Recognition of a Thalassolituus thioesterase-like domain by a nanobody

Target sequence: MHIGQSYVFNYRVTESDTCALTATDQVKVLSTPQIVALMEHSARELLQPALVDGEALIVQTSILSVISPVSLGAELIIEASFQGVLHGLYETDISISDLAGVVARAQLVLSPGNTKDYYQAALKRQRGISAV

Starting nanobody sequence: QVQLVETGGGSVQAGDSLTLSCAASERVFGKAPSGWYRQVPGKEREPVAALGFSGSAKNYADSVEGRFTISRDNAKNTMYLRMSSLKPEDTAVYYCAALGSRKSSGYRDYWGQGTQVTVSS

The predicted pose of the binder on its target:
Amino acid sequence: MHIGQSYVFNYRVTESDTCALTATDQVKVLSTPQIVALMEHSARELLQPALVDGEALIVQTSILSVISPVSLGAELIIEASFQGVLHGLYETDISISDLAGVVARAQLVLSPGNTKDYYQAALKRQRGISAV
Amino acid sequence: QVQLVETGGGSVQAGDSLTLSCAASERVFGKAPSGWYRQVPGKEREPVAALGFSGSAKNYADSVEGRFTISRDNAKNTMYLRMSSLKPEDTAVYYCAALGSRKSSGYRDYWGQGTQVTVSS
Repeated sequence: MHIGQSYVFNYRVTESDTCALTATDQVKVLSTPQIVALMEHSARELLQPALVDGEALIVQTSILSVISPVSLGAELIIEASFQGVLHGLYETDISISDLAGVVARAQLVLSPGNTKDYYQAALKRQRGISAV
Repeated sequence: QVQLVETGGGSVQAGDSLTLSCAASERVFGKAPSGWYRQVPGKEREPVAALGFSGSAKNYADSVEGRFTISRDNAKNTMYLRMSSLKPEDTAVYYCAALGSRKSSGYRDYWGQGTQVTVSS
């Protein structure tokens, strides 16, 4: 992969992407969890060609800035850019924009790893806690 | 410091075409979302077209969709707005921008100084 290589997609905000700002559900905006999900999806798609079979990417660091609220039906551009490898970790910059400008941005740092090993590490941790 | 300079504005007749150029003093359009905006005196600046930093994803205001095309040439550090089927309502000062470019001290927005487009009926 080369620095500046990118993955991009258009996305229309649907009702399932939103959360109510009030108890009445009268105002719905794109939720922060869904912003993160869209960003992680873009980073995983960007980096997929760099992975070997059985590898997946684990997000180690996420630095998120939510800049503007986004309403139901907004048309978004979501883009991830490869920024290099540092100490075996993949660095990416991610931007979400609409027609008016940037609405969210993040840095994601991802660790490649074997999915089975990662799951086994979680199970080992849980067994250790239960044994005490 | 990034500088953006618009060129290609002028006076044309309704139905004519015009292409605006936005030259950047350094590489910015591949690093930040960018776009074209316009302002009529006494009104708020409004977005016209947006271009993702990858160069392939685009959005347009409803009033210009199908008539305007945003593009860029990375080798020239230049972004374009091709305007066809121009209407008197398209008369405005047009600005280019690169929004949210990452620098060592955070994110920065860069704006051009504007170019006038005047469309006569």

The target was a fluoroacetyl-CoA-specific thioesterase-like domain-containing protein from Thalassolituus. The site lay mostly on β-strands, spanning target residues Val8, Glu75 to Ser81 and Asp93 to Gln107, with a loop at Leu99 and Ala100. The nanobody met it with all three CDRs and part of its framework. Residues are numbered sequentially along each chain, and all mutations belong to the binder. Every structure and binding outcome here was computed, and none was measured in an assay.

The first design was F53M+K58I, in CDR2. Binder Phe53 had rested against target Glu79 and Ser81, its backbone hydrogen-bonded to Glu79, while binder Lys58 had only grazed target Asn10 and Ile77. Predicted recognition was far poorer than for the starting nanobody. No reliable binding mode emerged, and the two mutations could not be separated.

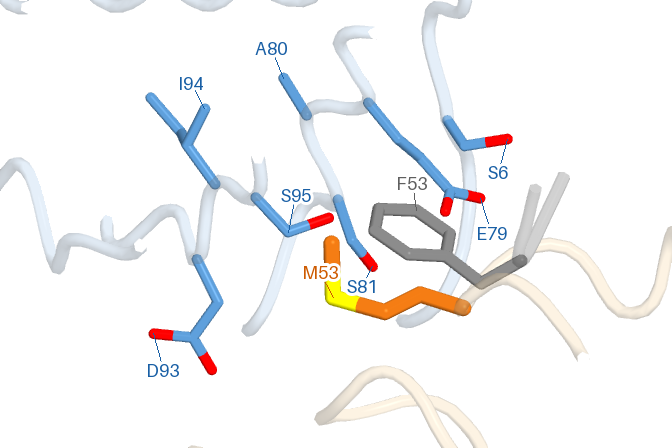
F53M near target Glu79, Ala80 and Ser81, with the old side chain gray, the new one orange and target residues blue. Dashes in these pictures mark polar contacts in a single prediction; some don't hold up in repeat predictions, and the text doesn't count them.

F53R alone replaced the same ring, beside target Glu79 and Ser81, with a flexible cation. It greatly hurt predicted binding. The complex could not be placed with confidence, suggesting that a charge complementary to Glu79 was no substitute for aromatic packing.

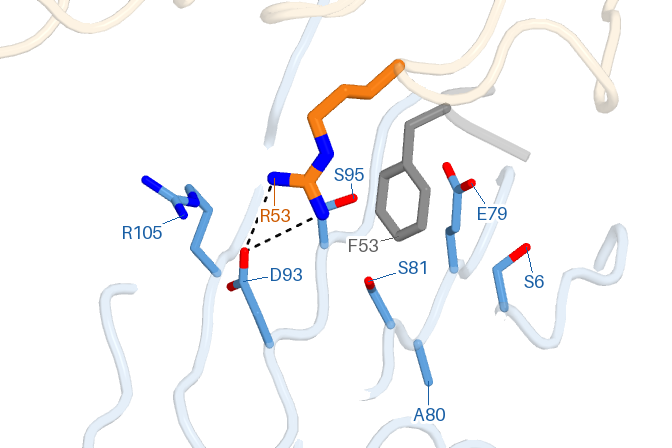
F53R near target Glu79, Ser81 and Asp93.

S56Y enlarged a CDR2 serine that had just reached target Val8. Modelled binding weakened. The pose was uncertain, and the serine's faint contact did not explain the loss.

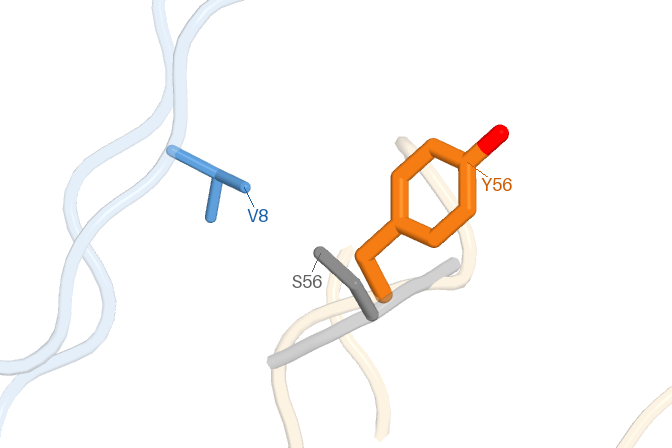
S56Y beside target Val8.

A57G+K103S shortened two binder residues: Ala57 had leaned on target Ile77, and Lys103 in CDR3 had lacked a lasting partner. Predicted recognition was better, and this design became the running best. Gly57 only brushed target Val8, Asn10 and Ile77, and Ser103 remained unengaged. The contacts did not account for the gain, and neither mutation could be credited alone.

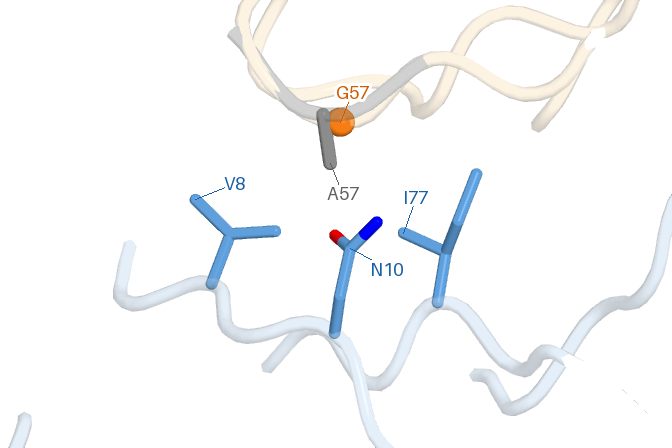
A57G near target Val8, Asn10 and Ile77.

K58R+N59G followed on that background. Binder Lys58 had been marginal to the interface, but binder Asn59 had hydrogen-bonded to the backbone of target Glu75 and lain against target Ile77 and Leu99. The pair severely hurt computed binding. No dependable pose resulted. Removing the side chain at 59 plausibly cost packing, although the arginine may have contributed.

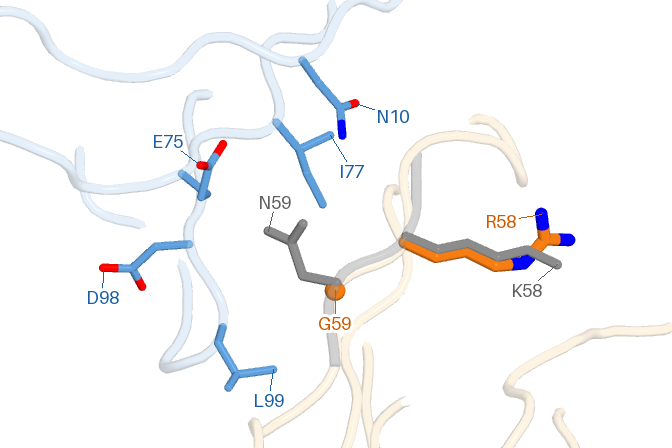
K58R+N59G near target Asn10, Glu75, Ile77 and Leu99.

N59Y+R102N changed the same asparagine together with binder Arg102, which had formed a salt bridge with target Asp93 and both hydrogen-bonded to and packed against target Gln107. Predicted binding weakened sharply. The arrangement was unresolved, and either a bulky ring at 59 or the missing charge pair could have been responsible.

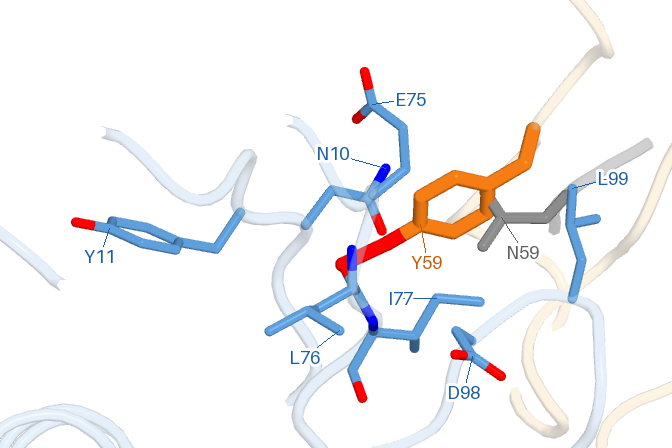
N59Y near target Glu75, Ile77 and Leu99.

F53R was tried again, now on the running best, where the binder's ring touched target Glu79, Ala80, Ser81 and Ser95. Modelled recognition was much poorer. Once more there was no convincing pose, so arginine appeared unsuitable in both backgrounds.

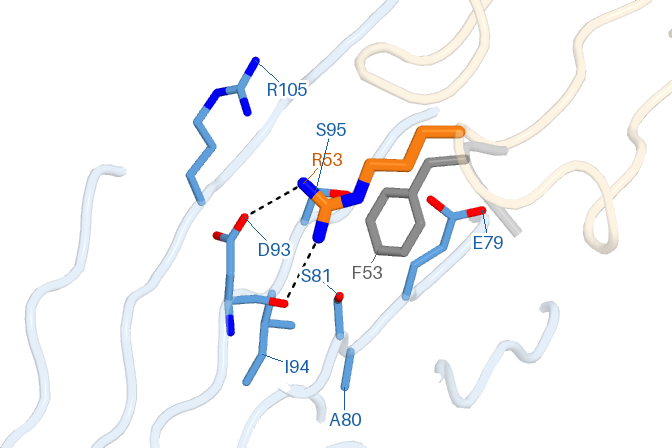
F53R near target Glu79, Ala80, Ser81 and Ser95.

P33W+G52D enlarged binder Pro33, which had sat on target Ser97 and Val102 from CDR1, and binder Gly52, which had skimmed target Ile77 and Glu79. Together they badly hurt predicted binding. With no trustworthy structure, crowding by tryptophan and repulsion between aspartate and Glu79 both remained possible causes.

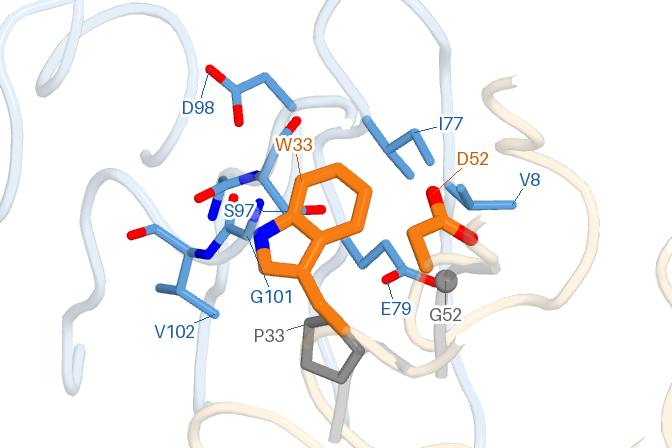
P33W+G52D laid onto the earlier design's pose, near target Ile77, Glu79, Ser97 and Val102.

N59W altered only the binder asparagine that contacted target Glu75, Ile77 and Leu99. Computed binding fell steeply. The nanobody found no settled position, probably because the rigid indole was too large for this space.

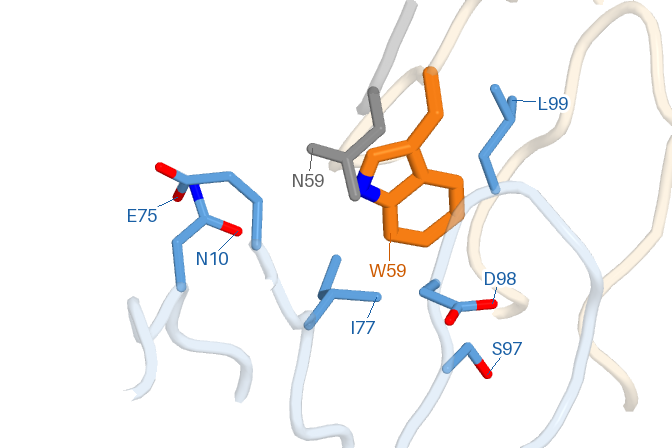
N59W near target Glu75, Ile77 and Leu99.

G52N+L99F changed binder Gly52, close to target Ile77 and Glu79, and the binder's own Leu99, a CDR3 residue in light contact with target Ala100, Gly101 and Val102. Predicted recognition was far poorer. No firm pose was obtained, and the loss could not be assigned to either mutation.

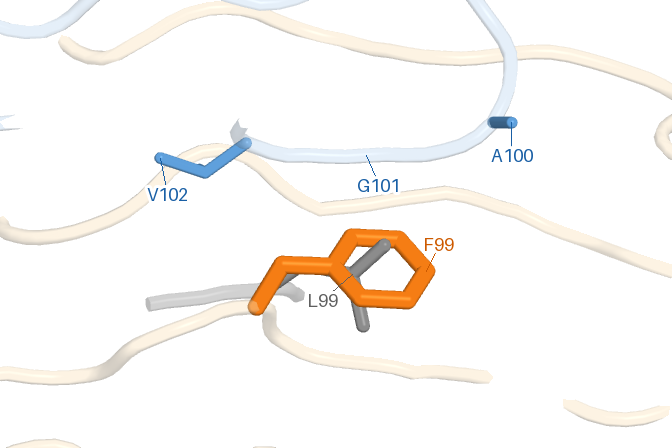
L99F near target Ala100, Gly101 and Val102.

F53N put a small amide where the binder's ring had covered target Glu79 to Ser81 and Ser95. It hurt modelled binding heavily. The binding mode was undefined, and asparagine presumably offered too little surface to replace the ring.

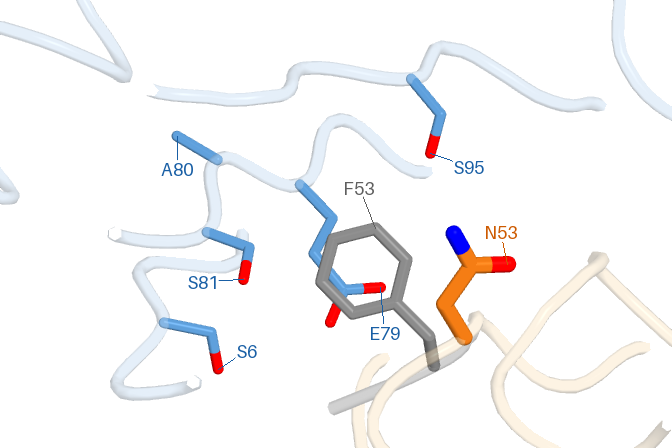
F53N near target Glu79, Ser81 and Ser95.

F53M+Y107M exchanged two binder aromatics for methionine: Phe53, over that same patch, and Tyr107 in CDR3, which had lain against target Arg105. Expected binding weakened greatly. The prediction gave no clear pose. Flexible chains may have reproduced flat contacts poorly, but the share of each mutation was unknown.

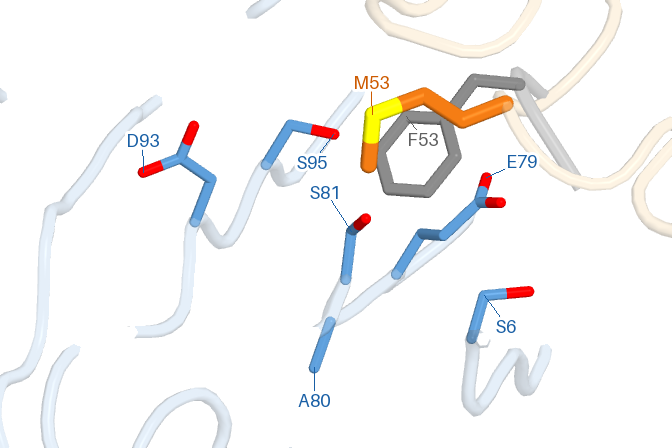
F53M near target Glu79, Ser81 and Ser95.

F53L kept a hydrophobic binder side chain over target Glu79, Ala80, Ser81 and Ser95. Predicted recognition was much poorer. This variant also lacked a reliable pose, implying that the position needed phenylalanine's size or flatness as well as its nonpolar character.

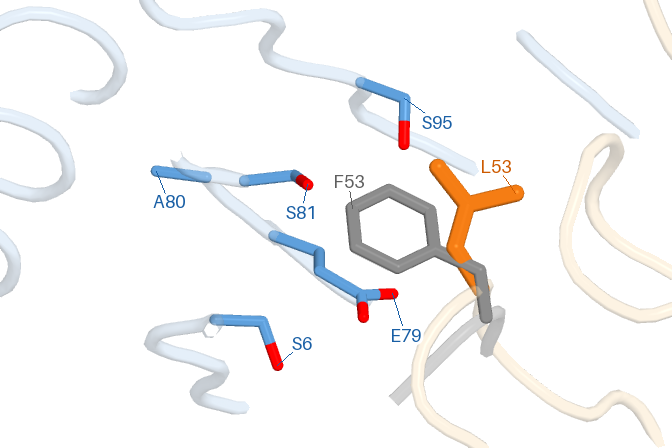
F53L near target Glu79, Ala80, Ser81 and Ser95.

L99H changed only binder Leu99, with its loose approach to target Ala100, Gly101 and Val102. It helped predicted binding greatly and was carried into the running best. His99 packed against target Gly101 and Val102. Elsewhere, binder Arg102 added packing on target Asp93, while binder Pro33 and Phe53 lost target Ser97 and Ser95, respectively. The compact, flat imidazole probably fitted the surface at Gly101, which has no side chain, better than branched leucine had.

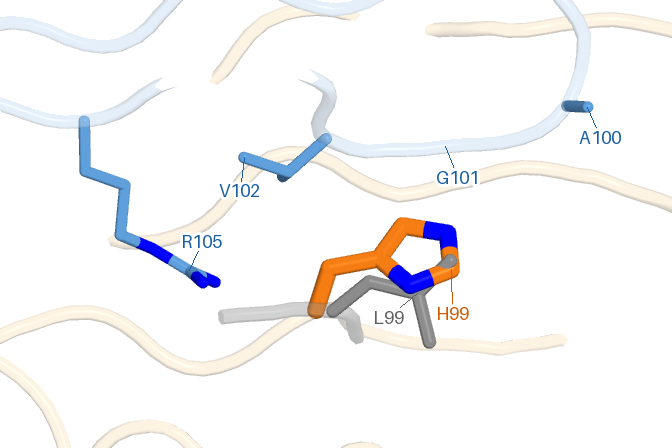
L99H near target Ala100, Gly101 and Val102.

H99R+Y107S replaced that histidine, seated on target Gly101 and Val102, and the binder tyrosine that lay on target Arg105. Modelled binding weakened markedly. Binder Arg99 hydrogen-bonded to the backbone of target Ala100 but lost the histidine's packing, and binder Ser107 scarcely reached Arg105. Binder Pro33 regained target Ser97, and binder Phe53 left target Ala80. One new hydrogen bond apparently could not offset the loss of two ring contacts, whose separate values were unknown.

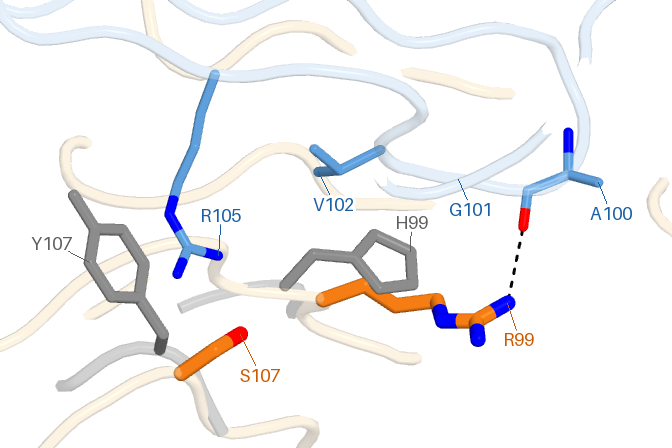
H99R+Y107S near target Ala100, Gly101, Val102 and Arg105.

N59I removed a binder amide that, in the running best, hydrogen-bonded to target Asn10 and the Glu75 backbone and touched target Ile77. Predicted recognition was better, and the mutation was retained. Ile59 gave up both hydrogen bonds but packed against target Glu75, Leu76, Ile77, Asp98 and Leu99, while binder Arg102 lost its extra packing on target Asp93. A medium-sized hydrophobic side chain likely filled a space that glycine would leave empty and large rings would crowd.

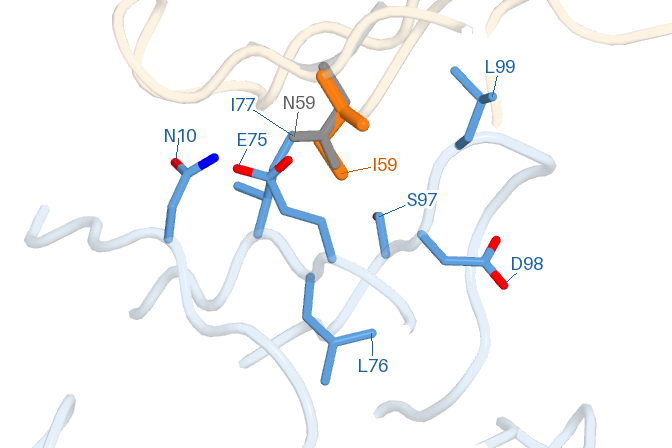
N59I among target Glu75, Leu76, Ile77, Asp98 and Leu99.

G52Y+G100D gave side chains to two binder glycines. Gly52 had been near target Ile77 and Glu79, and the backbone of Gly100 had hydrogen-bonded to target Arg105. The pair severely hurt computed binding. No credible pose remained. Every replacement of Gly52 had fared badly, consistent with a lack of room, but each had come with a second mutation.

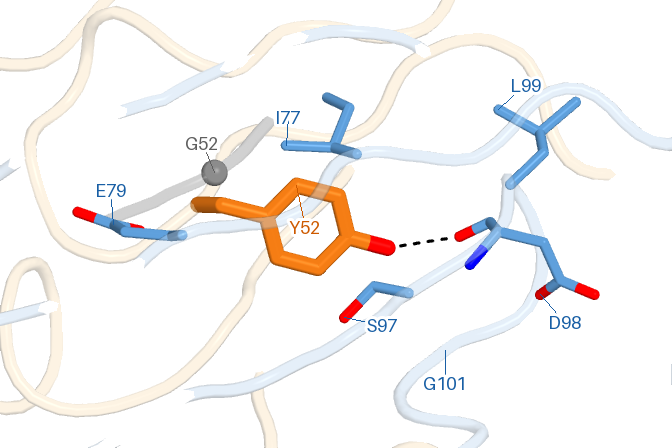
G52Y near target Ile77, Glu79 and Ser97.

The best design overall carried A57G+N59I+L99H+K103S. It had a confidently modelled interface and was predicted to bind far better than the starting nanobody.

Final nanobody sequence: QVQLVETGGGSVQAGDSLTLSCAASERVFGKAPSGWYRQVPGKEREPVAALGFSGSGKIYADSVEGRFTISRDNAKNTMYLRMSSLKPEDTAVYYCAAHGSRSSSGYRDYWGQGTQVTVSS

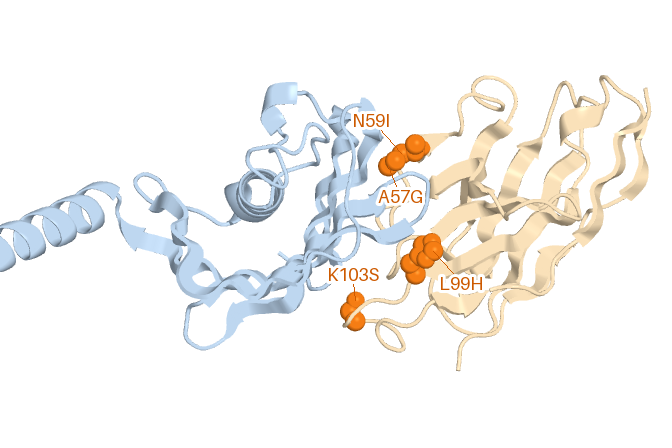
The final complex, with the target pale blue, the binder pale orange and side chains that differ from the start as orange spheres.

For this target, the predictions favored close packing at three binder positions: phenylalanine at 53 over target Glu79 to Ser81, isoleucine at 59 between target Ile77 and Leu99, and histidine at 99 against target Gly101 and Val102. Gly57 and Ser103 were favored as a pair.

Other modelled contacts supported these, though none was tested alone. Binder Ser54 hydrogen-bonded to target Glu79, and the backbone of binder Lys58 to target Asn10. Binder Tyr37, Pro47 and Ala50 met the target's Leu99–Ala100 loop, and binder Pro33 touched target Val102. Binder Arg102 paired with target Asp93, while binder Gly100 and Tyr107 engaged target Arg105.

The predictions argued against non-aromatic replacements at binder position 53, tyrosine at 56 and large rings at 59. Less certainly, they discouraged adding a side chain at 52 or giving up Arg102 or Tyr107. Overall, they favored side chains shaped to fit the surface, even at the cost of hydrogen bonds.